A tryptophan on a helix of MftB, the bacterial mycofactocin biosynthesis chaperone, is the landmark of the site considered here, where hydrophobic helical side chains adjoin a short strand and loops bearing aromatic and charged residues. The binder is a nanobody of 119 residues.

Target sequence: MRSESVCLLNEGVQVRSERFGLLFYDYRGPRLYFLPTKDLIKDHFFNGKHTVSNLIEYICAKHREWPCLMVKKWLNHALDMLEGKGLIYEQSVC

Starting nanobody: QLQLQESGPGLVKPSETLSLTCTVSGGSILAGLYLWGWIRQPPGKGLEWIGHIMVFGKTKYEPSLENRVTISVDTSKNQFSLKLSSVTAADTAVYYCARKLYEQPVDHRGQGTLVTVSS

Predicted structure:
Amino acid sequence: MRSESVCLLNEGVQVRSERFGLLFYDYRGPRLYFLPTKDLIKDHFFNGKHTVSNLIEYICAKHREWPCLMVKKWLNHALDMLEGKGLIYEQSVC
Amino acid sequence: QLQLQESGPGLVKPSETLSLTCTVSGGSILAGLYLWGWIRQPPGKGLEWIGHIMVFGKTKYEPSLENRVTISVDTSKNQFSLKLSSVTAADTAVYYCARKLYEQPVDHRGQGTLVTVSS
Repeated sequence: MRSESVCLLNEGVQVRSERFGLLFYDYRGPRLYFLPTKDLIKDHFFNGKHTVSNLIEYICAKHREWPCLMVKKWLNHALDMLEGKGLIYEQSVC
Repeated sequence: QLQLQESGPGLVKPSETLSLTCTVSGGSILAGLYLWGWIRQPPGKGLEWIGHIMVFGKTKYEPSLENRVTISVDTSKNQFSLKLSSVTAADTAVYYCARKLYEQPVDHRGQGTLVTVSS
């Protein structure tokens, strides 16, 4: 269950928004990882101030031509992949 | 390792529909906002771009083929497909599926599959 969660950077990880996606720098590696998300996910999303459901609603409102169920599926997959790489972690909001 | 593999009939009769599937392995179609596309090479000729699809369904096709081509994606099977209707001998070619990022060159391509249009 992800919709009432925020995502935070793991220790030693920084992120920047780039023209076609997000660039993660992992000091623990050290290594770079680029996720081609276009402008759909801003780097400040990972400061924990907005939930996953907030981001889904924002993207779907901006791109009404896209099926929102597909946006949700895509976003959840992207976040799961970043978490599996040890770049972010999920935290439930109480 | 990301790999793309074409599958489908190698022989199609004139006026029928050519139907191919690209199976993606070693990575997910959901892993980013890539363009998933089809290109072909007729015998003795250069590569021709057919079209591409983004994961949310937006497509772009070669204008000369637009009225005959449909590209679709099935994220649950990690596949995308090509349908080309009303084929003629001119559609005989080696067909490749491919991935690219925006206006960047193709970064992954399948091995190709020959489709012959013949009676």

All structures and binding outcomes are computed rather than measured, each judgement resting on the interface of a predicted complex. Numbering is sequential along each chain and follows no antibody scheme.

At the outset, the nanobody's CDR1 lies against target Trp74 and Pro36, CDR2 reaches Trp66 and the helix, and CDR3 meets Phe20, Pro36 and Lys38. Each round alters the template, the best design so far, and a change is carried forward only if it improves predicted binding.

Round 1 makes L33W in CDR1. Benchmarked against the template, the variant ranks far lower for predicted binding. Leu33 forms a backbone-to-backbone hydrogen bond with target Pro36 and nestles among Thr37, Leu40 and Trp74. With tryptophan, the nanobody cannot be placed reliably, which suggests that the indole is too bulky for this space.

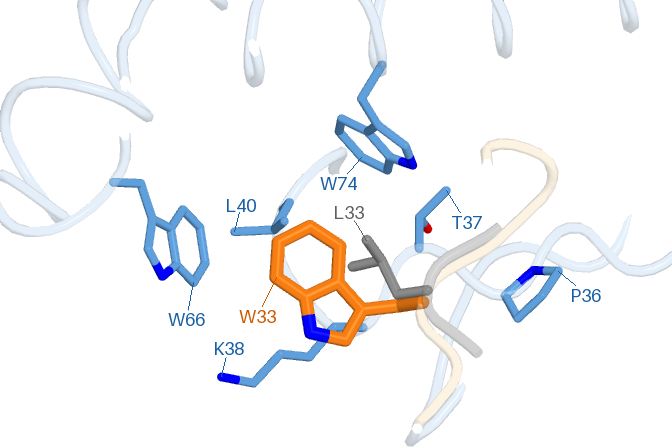
L33W is shown with the old side chain in gray, the new one in orange and target residues, including Pro36, Leu40 and Trp74, in blue. In every panel, a dashed line is a polar contact in that particular model; the description keeps to bonds found in a majority of the models.

Round 2 tests F56R in CDR2, and our model suggests that it severely hinders recognition of the target. Phe56 rests against a hydrophobic cluster of target Trp66, Met70, Val71 and Trp74. The arginine variant has no dependable binding mode, probably because a charged group is a poor substitute for an aromatic ring in such surroundings.

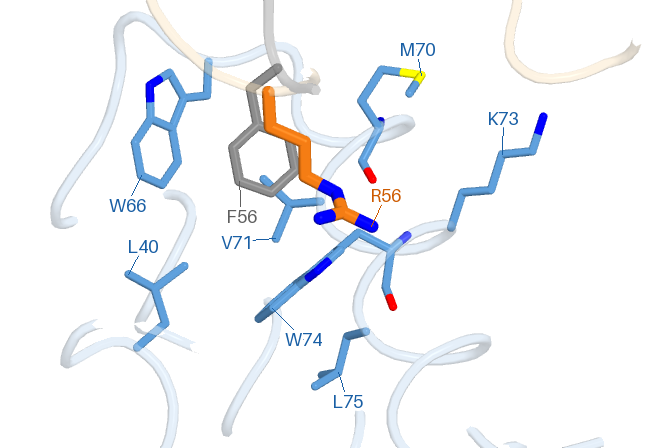
F56R is laid onto the template's pose beside target Trp66, Met70, Val71 and Trp74.

Round 3 combines L30I/A31S in CDR1. Against the template, the pair likely loses on binding. Leu30 lies along target Lys73, Trp74 and His77, and Ala31 touches Met81, whereas the variant's placement is uncertain. Isoleucine branches closer to the backbone and may fit the helix less well, but the effects of the two changes are not separated.

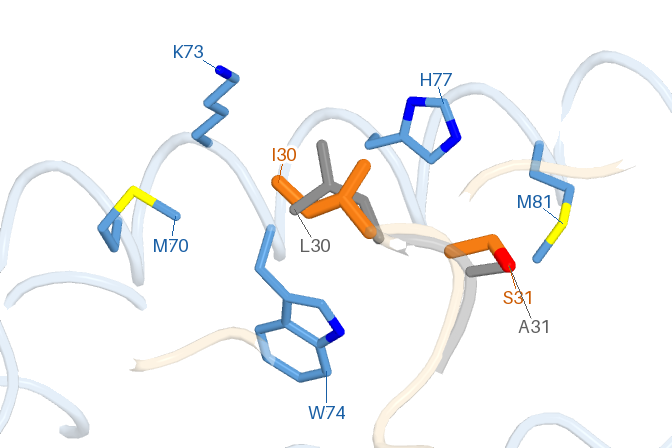
L30I/A31S appears with target Lys73, Trp74, His77 and Met81.

In round 4, when A31S/Y102E is introduced into the template, predicted binding improves, and both changes are kept. Ser31 retains the contact with target Met81. In CDR3, Tyr102 leans on target Phe20 and Lys38, while its replacement, Glu102, forms a salt bridge with that lysine. Binder Leu33 also gains contact with Lys38. Charge pairing is a plausible source of the gain, although this round alone cannot assign credit.

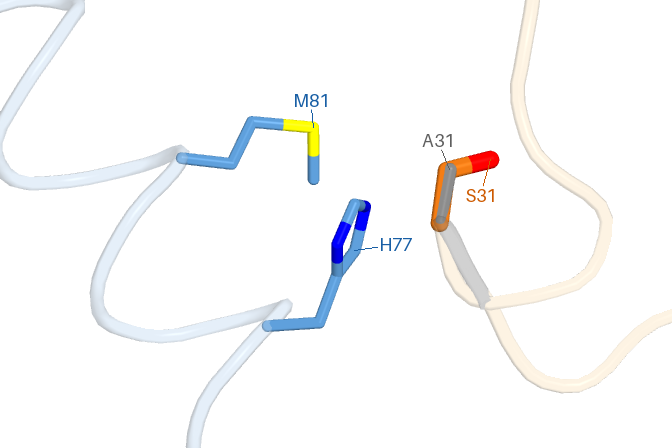
A31S is drawn beside target His77 and Met81.

Round 5 pairs S28I/M54V, which ranks far below the template for predicted binding. Ser28 in CDR1 only grazes target His77, and Met54 in CDR2 rests on Trp66. Neither replacement keeps a consistent contact. Valine may lack methionine's reach, and isoleucine removes a hydroxyl near the histidine, so either could contribute.

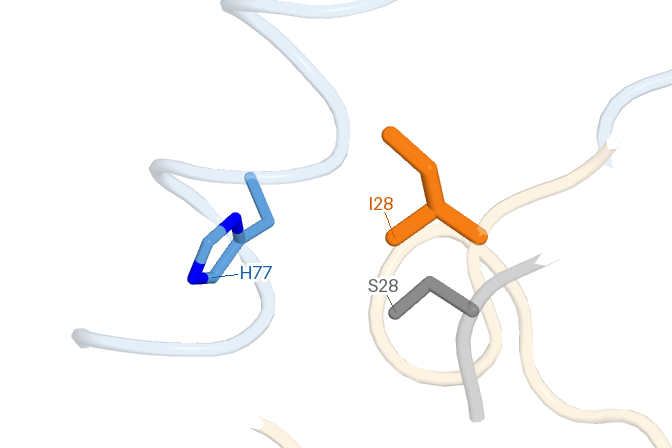
S28I is shown with target His77.

Round 6 brings Y34G/E102R, which our model suggests greatly hinders recognition. Binder Tyr34, in CDR1, covers target Pro36, and Glu102 pairs with Lys38. No convincing complex emerges for the variant. Glycine removes a ring that suits packing against proline, while arginine brings positive charge toward a lysine, and their shares of the loss are unknown.

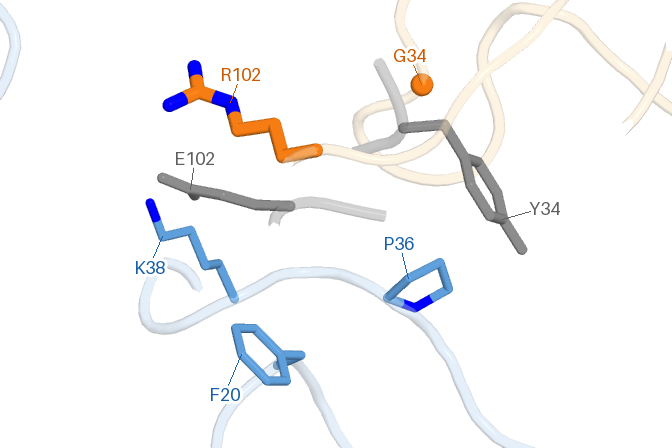
Y34G/E102R appears with target Phe20, Pro36 and Lys38.

Round 7 tries L30I/E102G. Against the template, it likely loses on binding by a wide margin. The pair reshapes the side chain facing target Lys73, Trp74 and His77 and deletes the carboxylate that engages Lys38, leaving the docking unresolved. Both variants containing Ile30 fare poorly, which casts suspicion on it without isolating it.

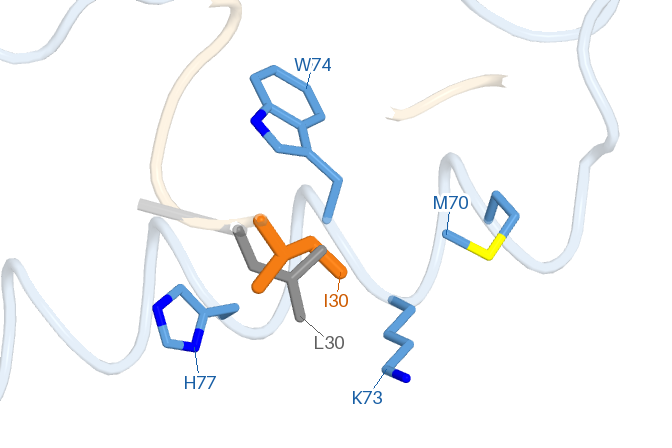
L30I is drawn with target Met70, Lys73, Trp74 and His77.

In round 8, when L33D enters the template, predicted binding is sharply weakened. Leu33 contacts target Thr37, Lys38, Leu40 and Trp74, but the aspartate variant finds no reliable orientation. Burying a short, charged side chain is presumably costly even with a lysine nearby. Together with round 1, this implies that both size and hydrophobicity matter here.

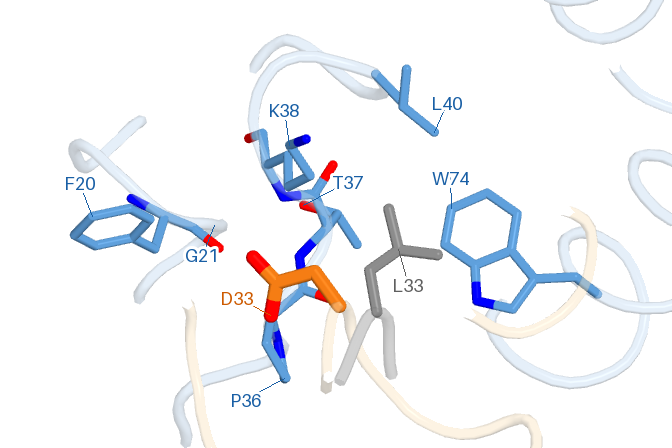
L33D is laid onto the template's pose among target Pro36, Thr37, Lys38, Leu40 and Trp74.

Round 9 makes E102T. Benchmarked against the template, the variant ranks lower for predicted binding. Thr102 touches target Phe20 but cannot reproduce the salt bridge to Lys38, and the modest packing apparently fails to compensate.

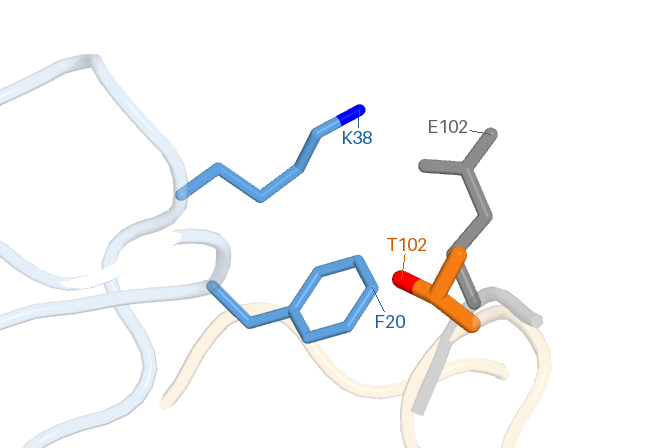
E102T is shown with target Phe20 and Lys38.

Round 10 tests Q104L in CDR3. Our model suggests that it enhances recognition, and it joins the template. Gln104 merely brushes target Phe20, whereas Leu104 settles against the ring, and binder Leu101 now reaches it too. The leucines seem to give this loop phenylalanine a more complete nonpolar surface to rest on.

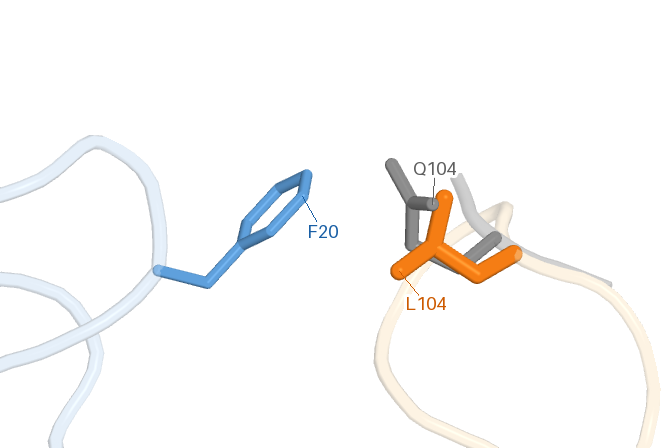
Q104L appears beside target Phe20.

Round 11 introduces M54K, which likely loses heavily to the template on binding. Met54 lies against target Trp66, and with lysine the complex is no longer predicted with confidence. Lysine has comparable length, so the loss points to a need for an uncharged side chain against this indole.

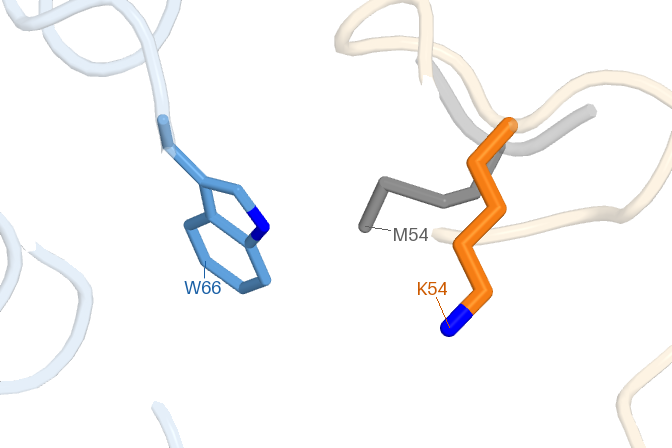
M54K is drawn with target Trp66.

In round 12, when L101G is placed in CDR3, modelled binding is greatly weakened. Leu101 spans target Phe20 and Pro36, and without its side chain no trustworthy arrangement is found. Glycine probably leaves a gap between these patches and may also loosen the loop.

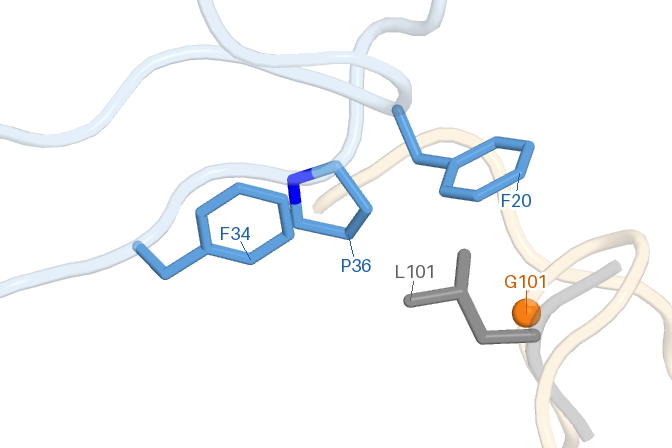
L101G is shown with target Phe20, Phe34 and Pro36.

Round 13 makes the reversion E102Y, which ranks below the template for predicted binding. Glu102 by now touches target Phe20 as well as pairing with Lys38. Tyrosine contacts both and hydrogen bonds to their backbones, but the salt bridge disappears, as do the contacts of binder Leu33 with Lys38 and binder Leu101 with Phe20. Like round 9, this single change argues that the negative charge is worth more than the contacts replacing it.

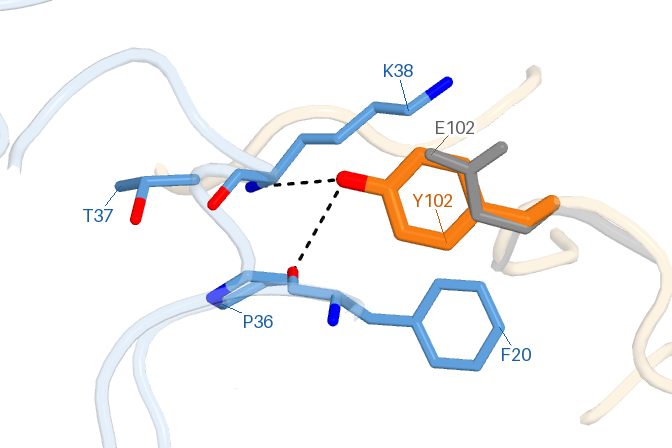
E102Y appears with target Phe20, Pro36, Thr37 and Lys38.

Round 14 tries S31G. Our model suggests that it enhances recognition, and it is carried forward. Ser31 presses on target Met81, while Gly31 lightly skims Leu35, Trp74, His77, Ala78 and Met81. Such faint contacts do not explain the gain by themselves, though losing the side chain may let CDR1 sit closer to the helix.

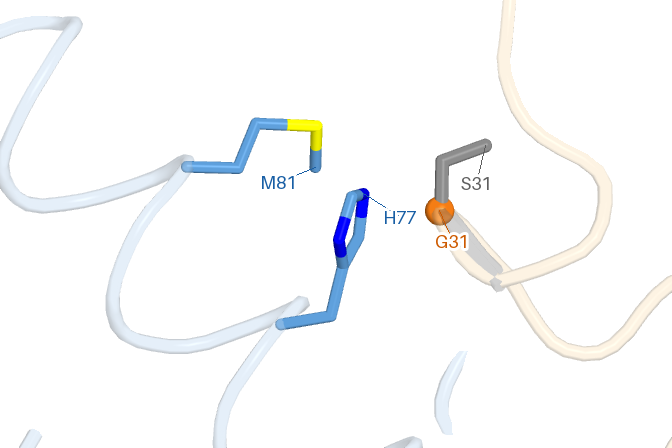
S31G is drawn beside target His77 and Met81.

Round 15 tests S28A. Against the template, it likely loses on binding. In the current template, Ser28 rests against target His77 and hydrogen bonds to it, whereas alanine makes only glancing contact. Binder Leu101 gains contact with target Phe34, but the missing hydroxyl appears to count for more.

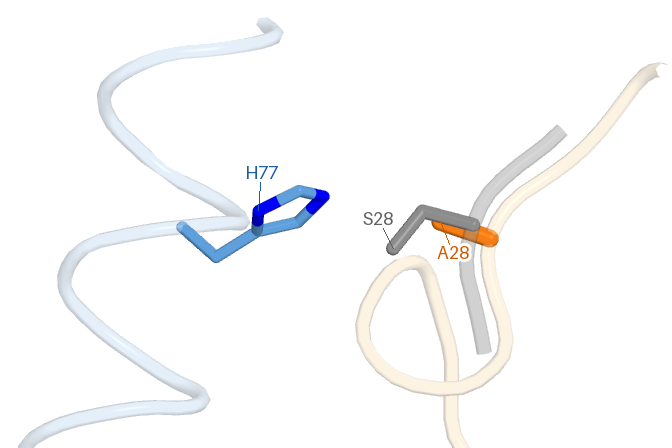
S28A is shown with target His77.

In round 16, when K58E is introduced into CDR2, predicted binding improves, and the change is retained. Lys58 has no lasting contact with the target, while Glu58 lies against Trp66 and hydrogen bonds to it. The carboxylate also comes close to target Glu65, a potential repulsion that the new interactions seem to outweigh.

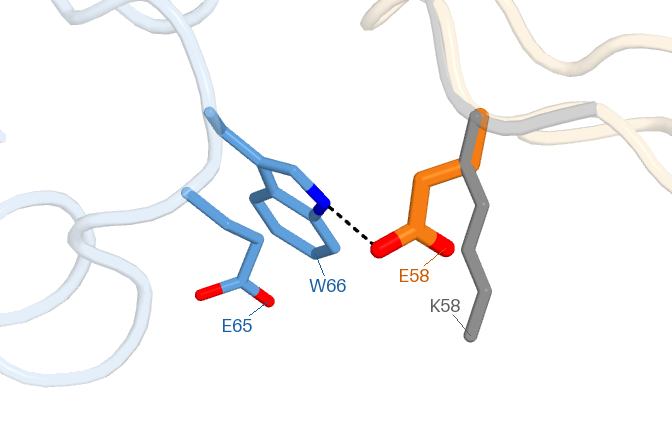
K58E appears with target Glu65 and Trp66.

The best design overall carries A31G/K58E/Y102E/Q104L relative to the start. It ranks far above the starting nanobody for predicted binding, and its interface is modelled with confidence.

Final nanobody: QLQLQESGPGLVKPSETLSLTCTVSGGSILGGLYLWGWIRQPPGKGLEWIGHIMVFGETKYEPSLENRVTISVDTSKNQFSLKLSSVTAADTAVYYCARKLEELPVDHRGQGTLVTVSS

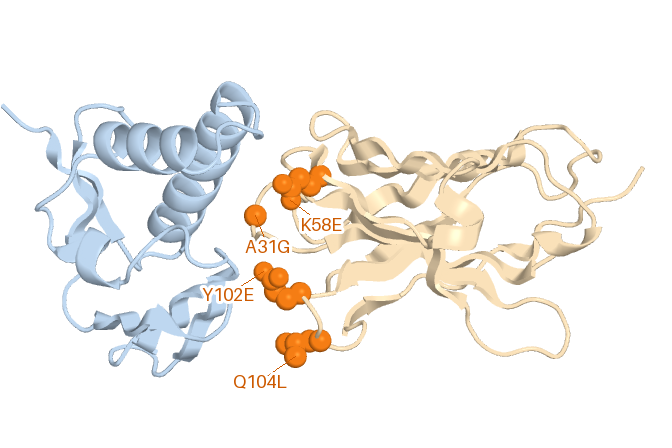
The whole final complex is shown with the target in pale blue, the binder in pale orange and side chains that differ from the start as orange spheres.

The predictions favor a binder with a closely fitted hydrophobic core. Binder Leu33 sits against target Leu40 and Trp74 with its backbone bonded to Pro36, Phe56 and Met54 cover target Trp66, and Leu101 and Leu104 meet target Phe20. Binder Leu30 and Tyr34 also appear worth keeping, although they are varied only in pairs. Position 31 does best as glycine, whose backbone hydrogen bonds to target Trp74 in the final model.

Around this core, the predictions favor specific polar partners: binder Ser28 for target His77, Glu58 for Trp66 and Glu102 for Lys38. The final model also shows binder Thr75 hydrogen bonding to target Lys73 and binder Glu103 forming a salt bridge with Arg19, though neither position is varied. The changes to avoid are charge at binder positions 33, 54 or 56, a bulky ring at 33, and removal of the side chain at 101, the hydroxyl at 28 or the carboxylate at 102.